Mutating an antibody Fv against a postreplication DNA repair protein

The target was a eukaryotic protein involved in error-free postreplication DNA repair.

Target sequence: MSKIPRNFKLLEELEKGEKGLGAESCSYGLQDLDDITMTHWNGTILGPPNSSHENRIYSLTIECGPEYPEKPPIVRFISKINLPCVDQNTGLVLASKFPTLSSWKRTYSMEILLLELRKEMASGPNRKLPQPPEGETFQFH

Starting Fv, with the heavy chain (HC) and light chain (LC) each numbered sequentially: VH: QVQLVQSGAEVKKPGASVKVSCKAFGYLDLYAYIHWVRQAPGQGLEWVGWIEIGSGNTNYAQKFQGRVTMTRDTSISTAYMELSRLRSDDTAVYYCARIHGRLIAFDIWGQGTMVTVSS VL: DIQMTQSPSSVSASVGDRVTIACRASESVRKYFNWYQQRPGKAPQLLIYAASNLHSGVPSRFSGSGSGTDFTLTINSLQPEDFATYYCQQIKYGIATFGGGTKLEIK

A model of the two together, with the target as the first chain:
């Protein structure tokens, strides 16, 4: 099977997100509809039930660089979250602590990425981690 | 505005190789693709393959697998197509063409390079 | 490989005429479909992208329609500069296939 070019993959992901054909617990879309390179995206995750994240909506940025999907996107939480794979100073999702990024495959997608992050929130000890007040964000002052 | 300027005409013998260059004047960013398309005299257009400038990833038409190599040098905004083990039916004008961003079409074409393979 | 069947292979027409060129894909290419014009001795030029959108600088007498498998290029009120060869192209997943071409000749 020939490799699908970056622009085609991102156009298909954009269409899936716009038509609501993806998972209900996660969403994503371009930050700017005029972004001709389709580099900068927003994502959201609905906190899983039976967890300290329950009923919260988490906002993220996703950056798909010129080597996407051969290389993973850069993912950063905007909403504060206490999660081991998230840098508590910057909100950056750390590839070294998140297998989806460290073992990235070109067949993955932004939807898969967001769903796997949601699974991290619901996994064993992460489910019970105390969370910062809802509405707080990672910021650089 | 980006312009694509290709290397000059080539005359080759069967069994040789040819390397055609395609230089972008203006900006050729890491998100662009260079496709190669050939046209035998009096014939239609035939797709050869593409190279993704940012990653260097390539995709070749099955007909050319094993004989074509596409490369690029981002420092001089130039893409290359090398076709080996030439035969007379490789005689054609070879075009480079660009795809950029969300426009999924060849919006800019090089002027073409005539490659003639004769004994 | 997706096959592109373009018809007719040639058309003889006069200035002012309306011409329609058809192209059929062997499977759905959705709107990953383009039209190009090639004047003698020149590189092809983009006319219409995504089945129906005119490329910058293309006169409004050109129009494209269709989606999926069946596509049409229409030229209203032919001008002398429109006598050229026209190619359809699918480019689904970045793998391009061209139609056989339609040579538009002056009558």
């Amino acid at each position: 099977m020939s490799k699908i070019p970056r622009n085609f993959k991102l156009l298909e992901e954009l269409e899936k997100g716009e038509k609501g054909l993806g998972a209900e617990s996660c969403s994503y879309g371009l930050q700017d509809l005029d972004d001709i390179t389709m580099t900068h995206w927003n994502g959201t995750i609905l906190g899983p039930p039976n967890s300290s994240h329950e009923n919260r909506i988490y906002s993220l940025t996703i950056e798909c660089g010129p080597e996407y999907p051969e290389k993973p996107p850069i993912v950063r939480f905007i909403s504060k979250i206490n999660l081991p794979c998230v840098d508590q100073n910057t909100g950056l999702v750390l590839a070294s602590k998140f297998p989806t990024l460290s073992s990235w495959k070109r067949t993955y997608s932004m939807e898969i990425l967001l769903l796997e992050l949601r699974k991290e929130m619901a996994s064993g000890p992460n489910r019970k981690l105390p969370q910062p007040p809802e509405g707080e964000t990672f910021q650089f002052h | 505005q980006v312009q694509l300027v290709q290397s000059g005409a080539e005359v080759k013998k069967p069994g040789a190789s040819v390397k055609v260059s395609c230089k972008a004047f203006g900006y050729l960013d890491l998100y662009a693709y260079i496709h190669w398309v050939r046209q035998a005299p009096g014939q239609g257009l035939e797709w050869v393959g593409w190279i993704e400038i940012g990653s260097g990833n390539t995709n070749y038409a099955q007909k050319f697998q094993g004989r074509v190599t596409m490369t690029r040098d981002t420092s001089i905004s130039t893409a290359y197509m090398e076709l080996s083990r030439l035969r007379s039916d490789d005689t054609a004008v070879y075009y480079c063409a660009r795809i950029h961003g969300r426009l999924i079409a060849f919006d800019i074409w090089g002027q073409g390079t005539m490659v003639t393979v004769s004994s | 490989d997706i096959q592109m069947t373009q018809s007719p292979s040639s058309v003889s027409a006069s200035v002012g005429d309306r011409v329609t060129i058809a192209c059929r894909a062997s499977e759905s290419v959705r709107k990953y479909f383009n039209w190009y014009q090639q004047r003698p001795g020149k590189a092809p030029q983009l006319l219409i992208y995504a089945a129906s959108n005119l490329h910058s600088g293309v006169p409004s007498r050109f129009s494209g329609s269709g989606s999926g498998t069946d596509f049409t290029l229409t030229i209203n009120s032919l001008q002398p500069e429109d006598f050229a060869t026209y190619y359809c192209q699918q480019i689904k997943y970045g793998i391009a296939t061209f139609g056989g071409g339609t040579k538009l000749e002056i009558k």

All structures and binding changes described here were predicted by computer, not measured.

1. The first mutant combined HC G54->A and HC H100->Y. The glycine had grazed target P66 and E67, and the histidine had grazed target I36. In this mutant, predicted binding was stronger than in the starting design, so it became the current lead. HC A54 rested on target P66 and HC Y100 on target I36 and T37, although some contacts elsewhere were lost. Fuller coverage of these largely nonpolar patches probably helped, but neither mutation was tested alone.

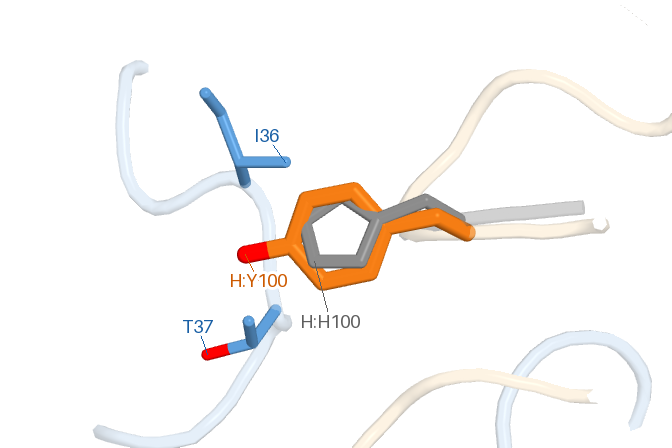
HC H100->Y beside target I36 and T37, with the old side chain gray, the new one orange and target residues blue. Throughout, dashed lines are the polar contacts of just the one model drawn; the text follows the consensus of the predictions, so the two can differ.

2. Next came HC L28->I and HC R102->S. The leucine had no lasting contact, while the arginine lay against target L11 and M38 and hydrogen-bonded to the target's L33 backbone. With these mutations, the modelled hold was essentially unchanged, and the current lead stayed. HC S102 kept the M38 contact and hydrogen-bonded to the target's I36 backbone, perhaps offsetting losses that included the LC's bonds to target E12.

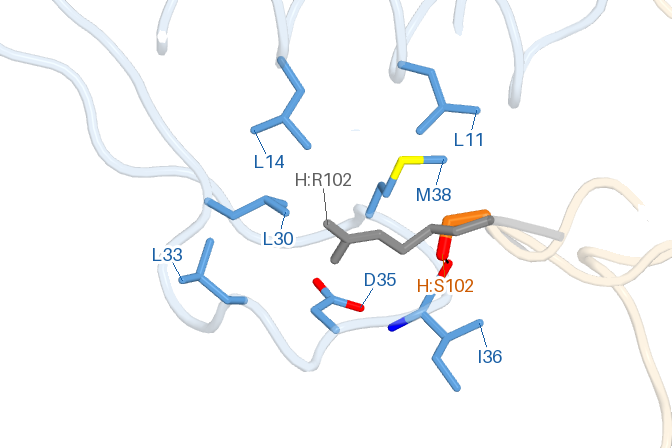
HC R102->S among target residues including L11, L33, I36 and M38.

3. The binder was altered by HC N59->Q and LC R30->K. The asparagine had brushed target S2, and the arginine had formed salt bridges with target E12 and E15. The predicted grip stayed much as it was, and neither mutation was kept. HC Q59 settled against target S2, while LC K30 bridged only to target E15. The E12 bridge thus seemed dispensable, though contacts regained by the HC may have hidden a cost.

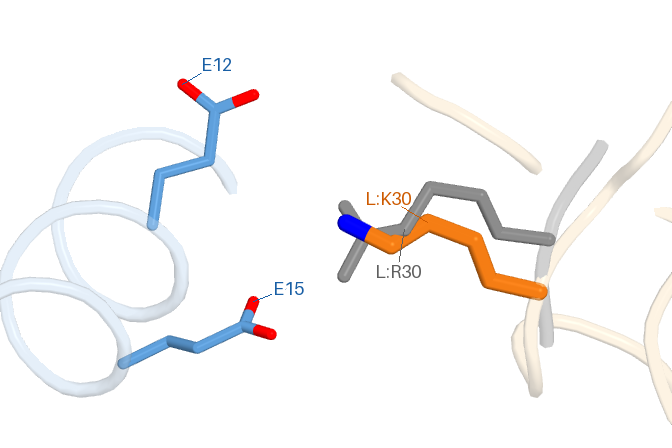
LC R30->K beside target E12 and E15.

4. HC A54->K replaced the alanine resting on target P66, and HC N57->D replaced an asparagine that skimmed target E70. For this mutant, computed binding strength fell below that of the current lead, which was retained. Yet HC K54 still met target P66 and hydrogen-bonded to its backbone, and HC D57 formed a salt bridge with target K3. Apart from HC S55 leaving target E67, the contacts offered little explanation. Stripping water from the new charges may have cost more than their bonds returned.

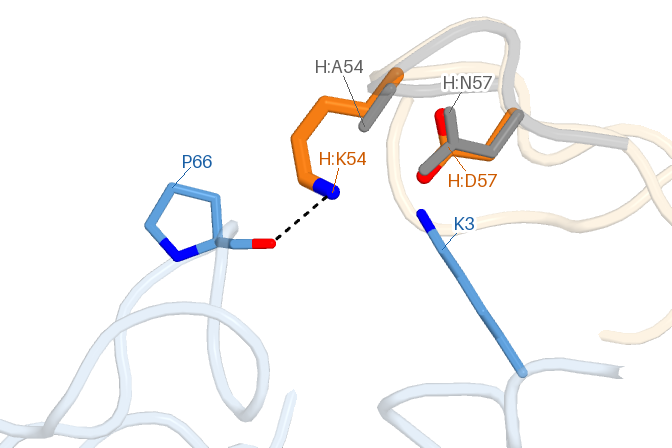
HC A54->K and HC N57->D with target K3 and P66, the old binder superposed on the new pose.

5. LC K92->Y and LC Y93->T changed neighbors in the third LC loop, where the lysine had grazed target F8 and the tyrosine had leaned on target I4. In this mutant, the predicted bond with the target was stronger, and it became the current lead. Both new residues made only glancing contacts, LC Y92 with target F8 and LC T93 with target P5 and F8. The benefit may have been indirect, since HC Y33 gained hydrogen bonds to target N7 and HC L30 returned to target P66.

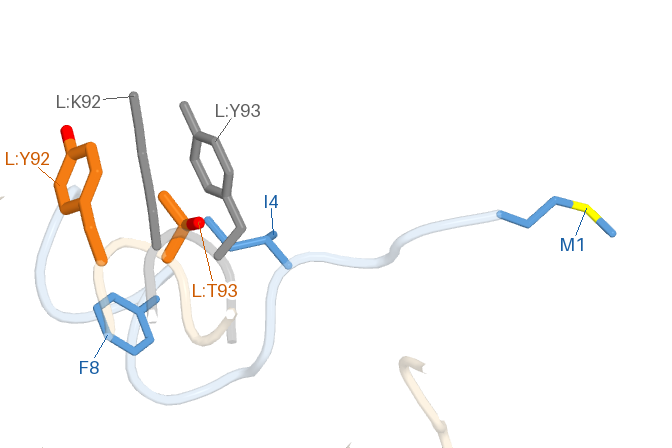
LC K92->Y and LC Y93->T near target M1, I4 and F8.

6. HC Y31->L and LC Y32->I exchanged aromatic rings for branched side chains. The HC tyrosine had covered target R6, T37 and P66, and the LC tyrosine target F8 and L11. With these mutations, the modelled hold loosened sharply, and both were discarded. HC L31 kept the same partners, but LC I32 scarcely reached target F8, and HC Y33 lost its hydrogen bonds to target N7. One or both sites probably needed a ring's breadth as well as its hydrophobicity.

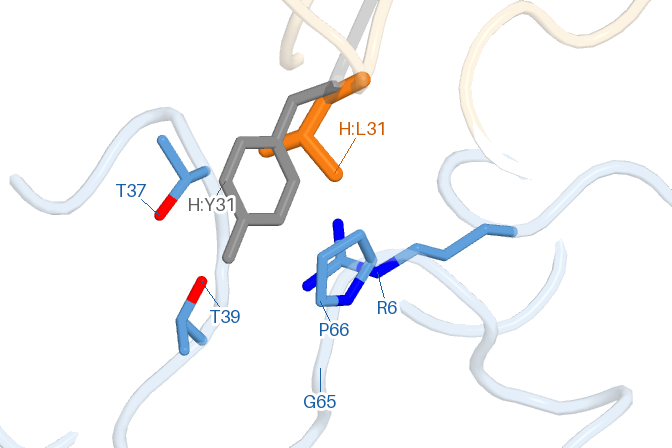
HC Y31->L with target R6, T37, T39, G65 and P66.

7. The binder next received HC L30->M and HC I104->M. The leucine had sat on target P66, and the isoleucine against target N7, F8 and L11. The predicted grip remained about the same, leaving the current lead in place. HC M30 still met target P66, and HC M104 met target F8 and L11. Flexible, nonpolar methionine apparently did much the same job at both sites.

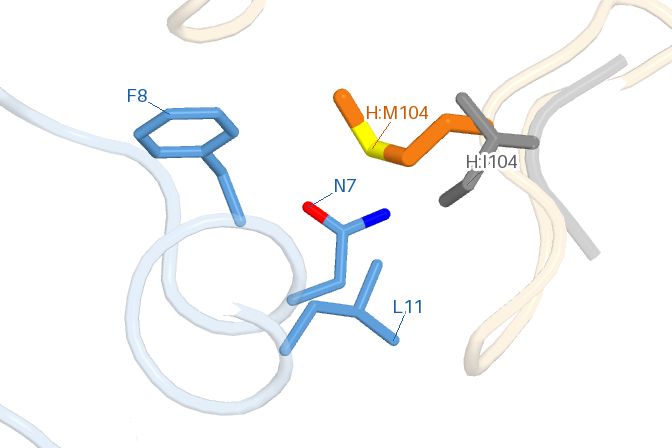
HC I104->M beside target N7, F8 and L11.

8. HC Y100->T and LC Y92->T replaced one tyrosine that lay on target I36 and another that only brushed target F8. For this mutant, computed binding strength dropped steeply, and the current lead stood. HC T100 had no stable contact, LC T92 still brushed target F8, and HC Y33 lost its hydrogen bonds to target N7. Threonine's short reach at HC 100 was the likelier cause, though the pairing left that unproven.

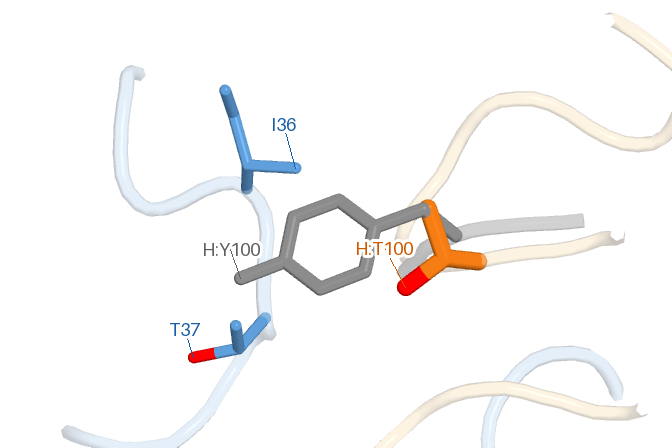
HC Y100->T beside target I36 and T37.

9. HC S55->W was paired with HC Y100->N. The serine had skimmed target E67 and E70, while the tyrosine had covered target I36. In this mutant, predicted binding was far weaker than in the current lead, and it was set aside. The complex could not be modelled reliably, so the new contacts were unknown. Losing the HC 100 ring was a plausible cause, as was crowding by the bulky tryptophan.

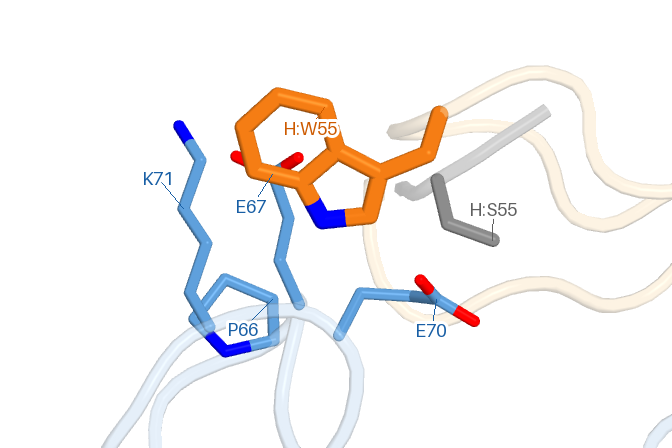
HC S55->W near target P66, E67, E70 and K71, the mutant superposed on the earlier design's pose.

10. HC Y33->E came with HC I104->Q. The tyrosine had lain against target P5 and N7 and hydrogen-bonded to target R6 and N7, while the isoleucine had met target N7, F8 and L11. With these mutations, the modelled hold tightened, making this the current lead. HC E33 kept only target P5, and HC Q104 touched the isoleucine's partners lightly, so their own contacts did not explain the gain. The loops may have settled differently: the HC Y31 backbone now hydrogen-bonded to target N7, HC N57 did so to target K3, and HC E52 rested on target P5.

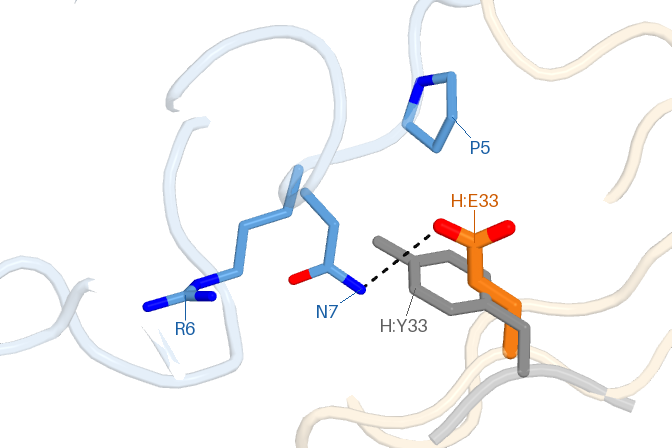
HC Y33->E beside target P5, R6 and N7.

11. LC Y92->K and LC T93->Y restored the starting residues. By now, the tyrosine sat against target F8, and the threonine against target I4 and F8. The predicted grip was left roughly as it was, so the current lead remained. LC K92 only grazed target F8, while LC Y93 leaned on it. The advantage seen in mutant 5 apparently depended on surroundings that had since changed.

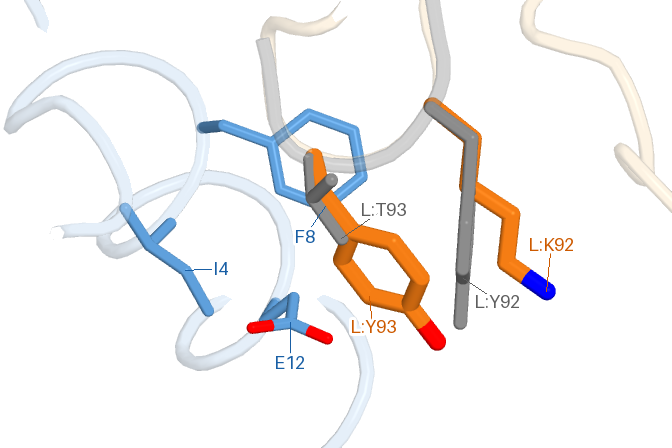
LC Y92->K and LC T93->Y near target I4, F8 and E12.

12. HC G101->V and HC R102->D altered the third HC loop. The glycine had lightly touched target N7, I36, T37 and M38. The arginine residue had lain on target I36 and M38 and hydrogen-bonded to the target backbone at L33 and I36. For this mutant, computed binding strength shrank greatly, and it was dropped. No trustworthy pose emerged, leaving the cause uncertain. Since serine had been tolerated at HC 102, crowding by valine or repulsion between aspartate and target D35 seemed likelier than a strict need for arginine.

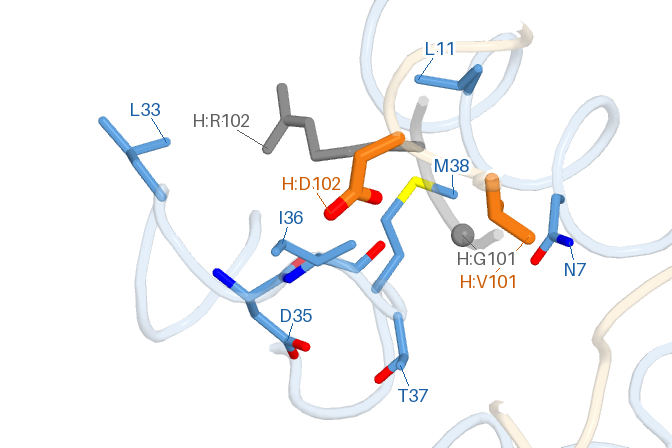
HC G101->V and HC R102->D among target residues including N7, D35, I36 and M38, the mutant superposed on the earlier design's pose.

13. HC Y100->F accompanied HC Q104->S. The tyrosine had covered target I36 and T37, and the glutamine had skimmed target N7, F8 and L11. In this mutant, predicted binding was about as strong as in the current lead, which was kept. HC F100 preserved the tyrosine's contacts, and HC S104 met target F8. This suggested that the ring at HC 100 mattered more than its hydroxyl.

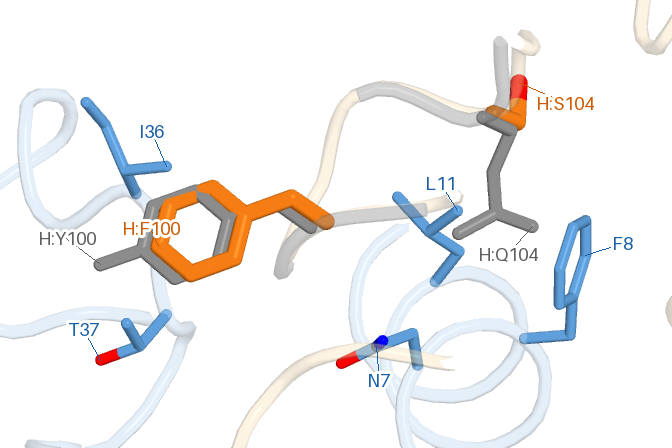
HC Y100->F and HC Q104->S with target N7, F8, L11, I36 and T37.

14. HC E52->R was combined with LC I95->A. The glutamate had rested on target P5 and hydrogen-bonded to the target's R6 backbone, while the isoleucine had just reached target S2. With these mutations, the modelled hold loosened greatly, and neither was retained. HC R52 hydrogen-bonded to the target's P66 backbone but pressed against the positively charged target R6, and LC A95 made no lasting contact. Repulsion between the arginines was the most plausible explanation.

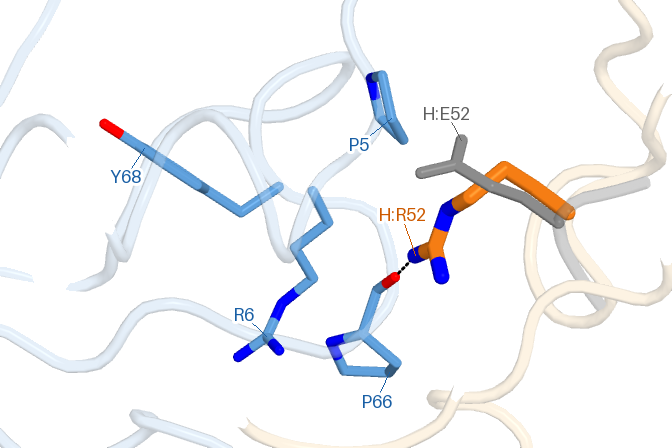
HC E52->R beside target P5, R6, P66 and Y68.

The best design overall was mutant 10, carrying HC Y33->E, HC G54->A, HC H100->Y, HC I104->Q, LC K92->Y and LC Y93->T. It was predicted to bind far better than the starting design, with a confidently modelled interface.

Final sequence: VH: QVQLVQSGAEVKKPGASVKVSCKAFGYLDLYAEIHWVRQAPGQGLEWVGWIEIASGNTNYAQKFQGRVTMTRDTSISTAYMELSRLRSDDTAVYYCARIYGRLQAFDIWGQGTMVTVSS VL: DIQMTQSPSSVSASVGDRVTIACRASESVRKYFNWYQQRPGKAPQLLIYAASNLHSGVPSRFSGSGSGTDFTLTINSLQPEDFATYYCQQIYTGIATFGGGTKLEIK

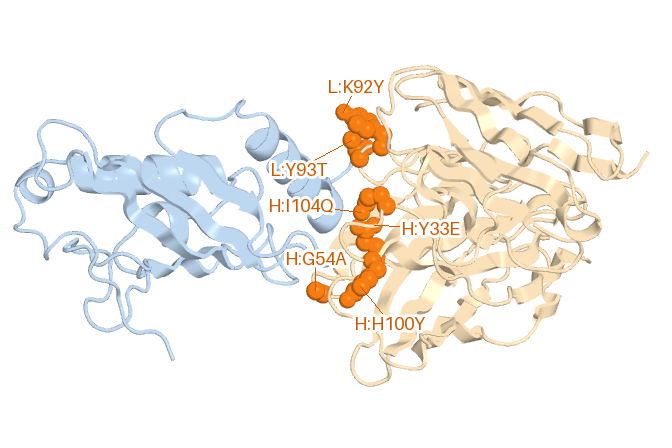
The whole final complex, with the target pale blue, the binder pale orange and side chains that differ from the start as orange spheres.

The predictions favored aromatic rings on this target's exposed nonpolar patches: tyrosine or phenylalanine at HC 100 over target I36 and T37, HC Y31 across target R6, T37 and P66, and LC Y32 on target F8 and L11. Around target P5 and R6 they favored glutamates at HC 33 and 52 beside HC W50, which was never varied. The preferred design also had a small alanine at HC 54, glycine at HC 101, a hydrogen-bonding asparagine at HC 57 and a positive charge at LC 30 facing target E15. HC 102 accepted arginine or serine, and HC 104 tolerated both polar and nonpolar side chains.

Because mutations came in pairs, these preferences remained inferences. On that basis, the predictions argued against small polar residues at HC 100, removing the HC 31 and LC 32 rings together, and a positive charge beside target R6. They also disfavored pairing HC K54 with HC D57, or HC V101 with HC D102.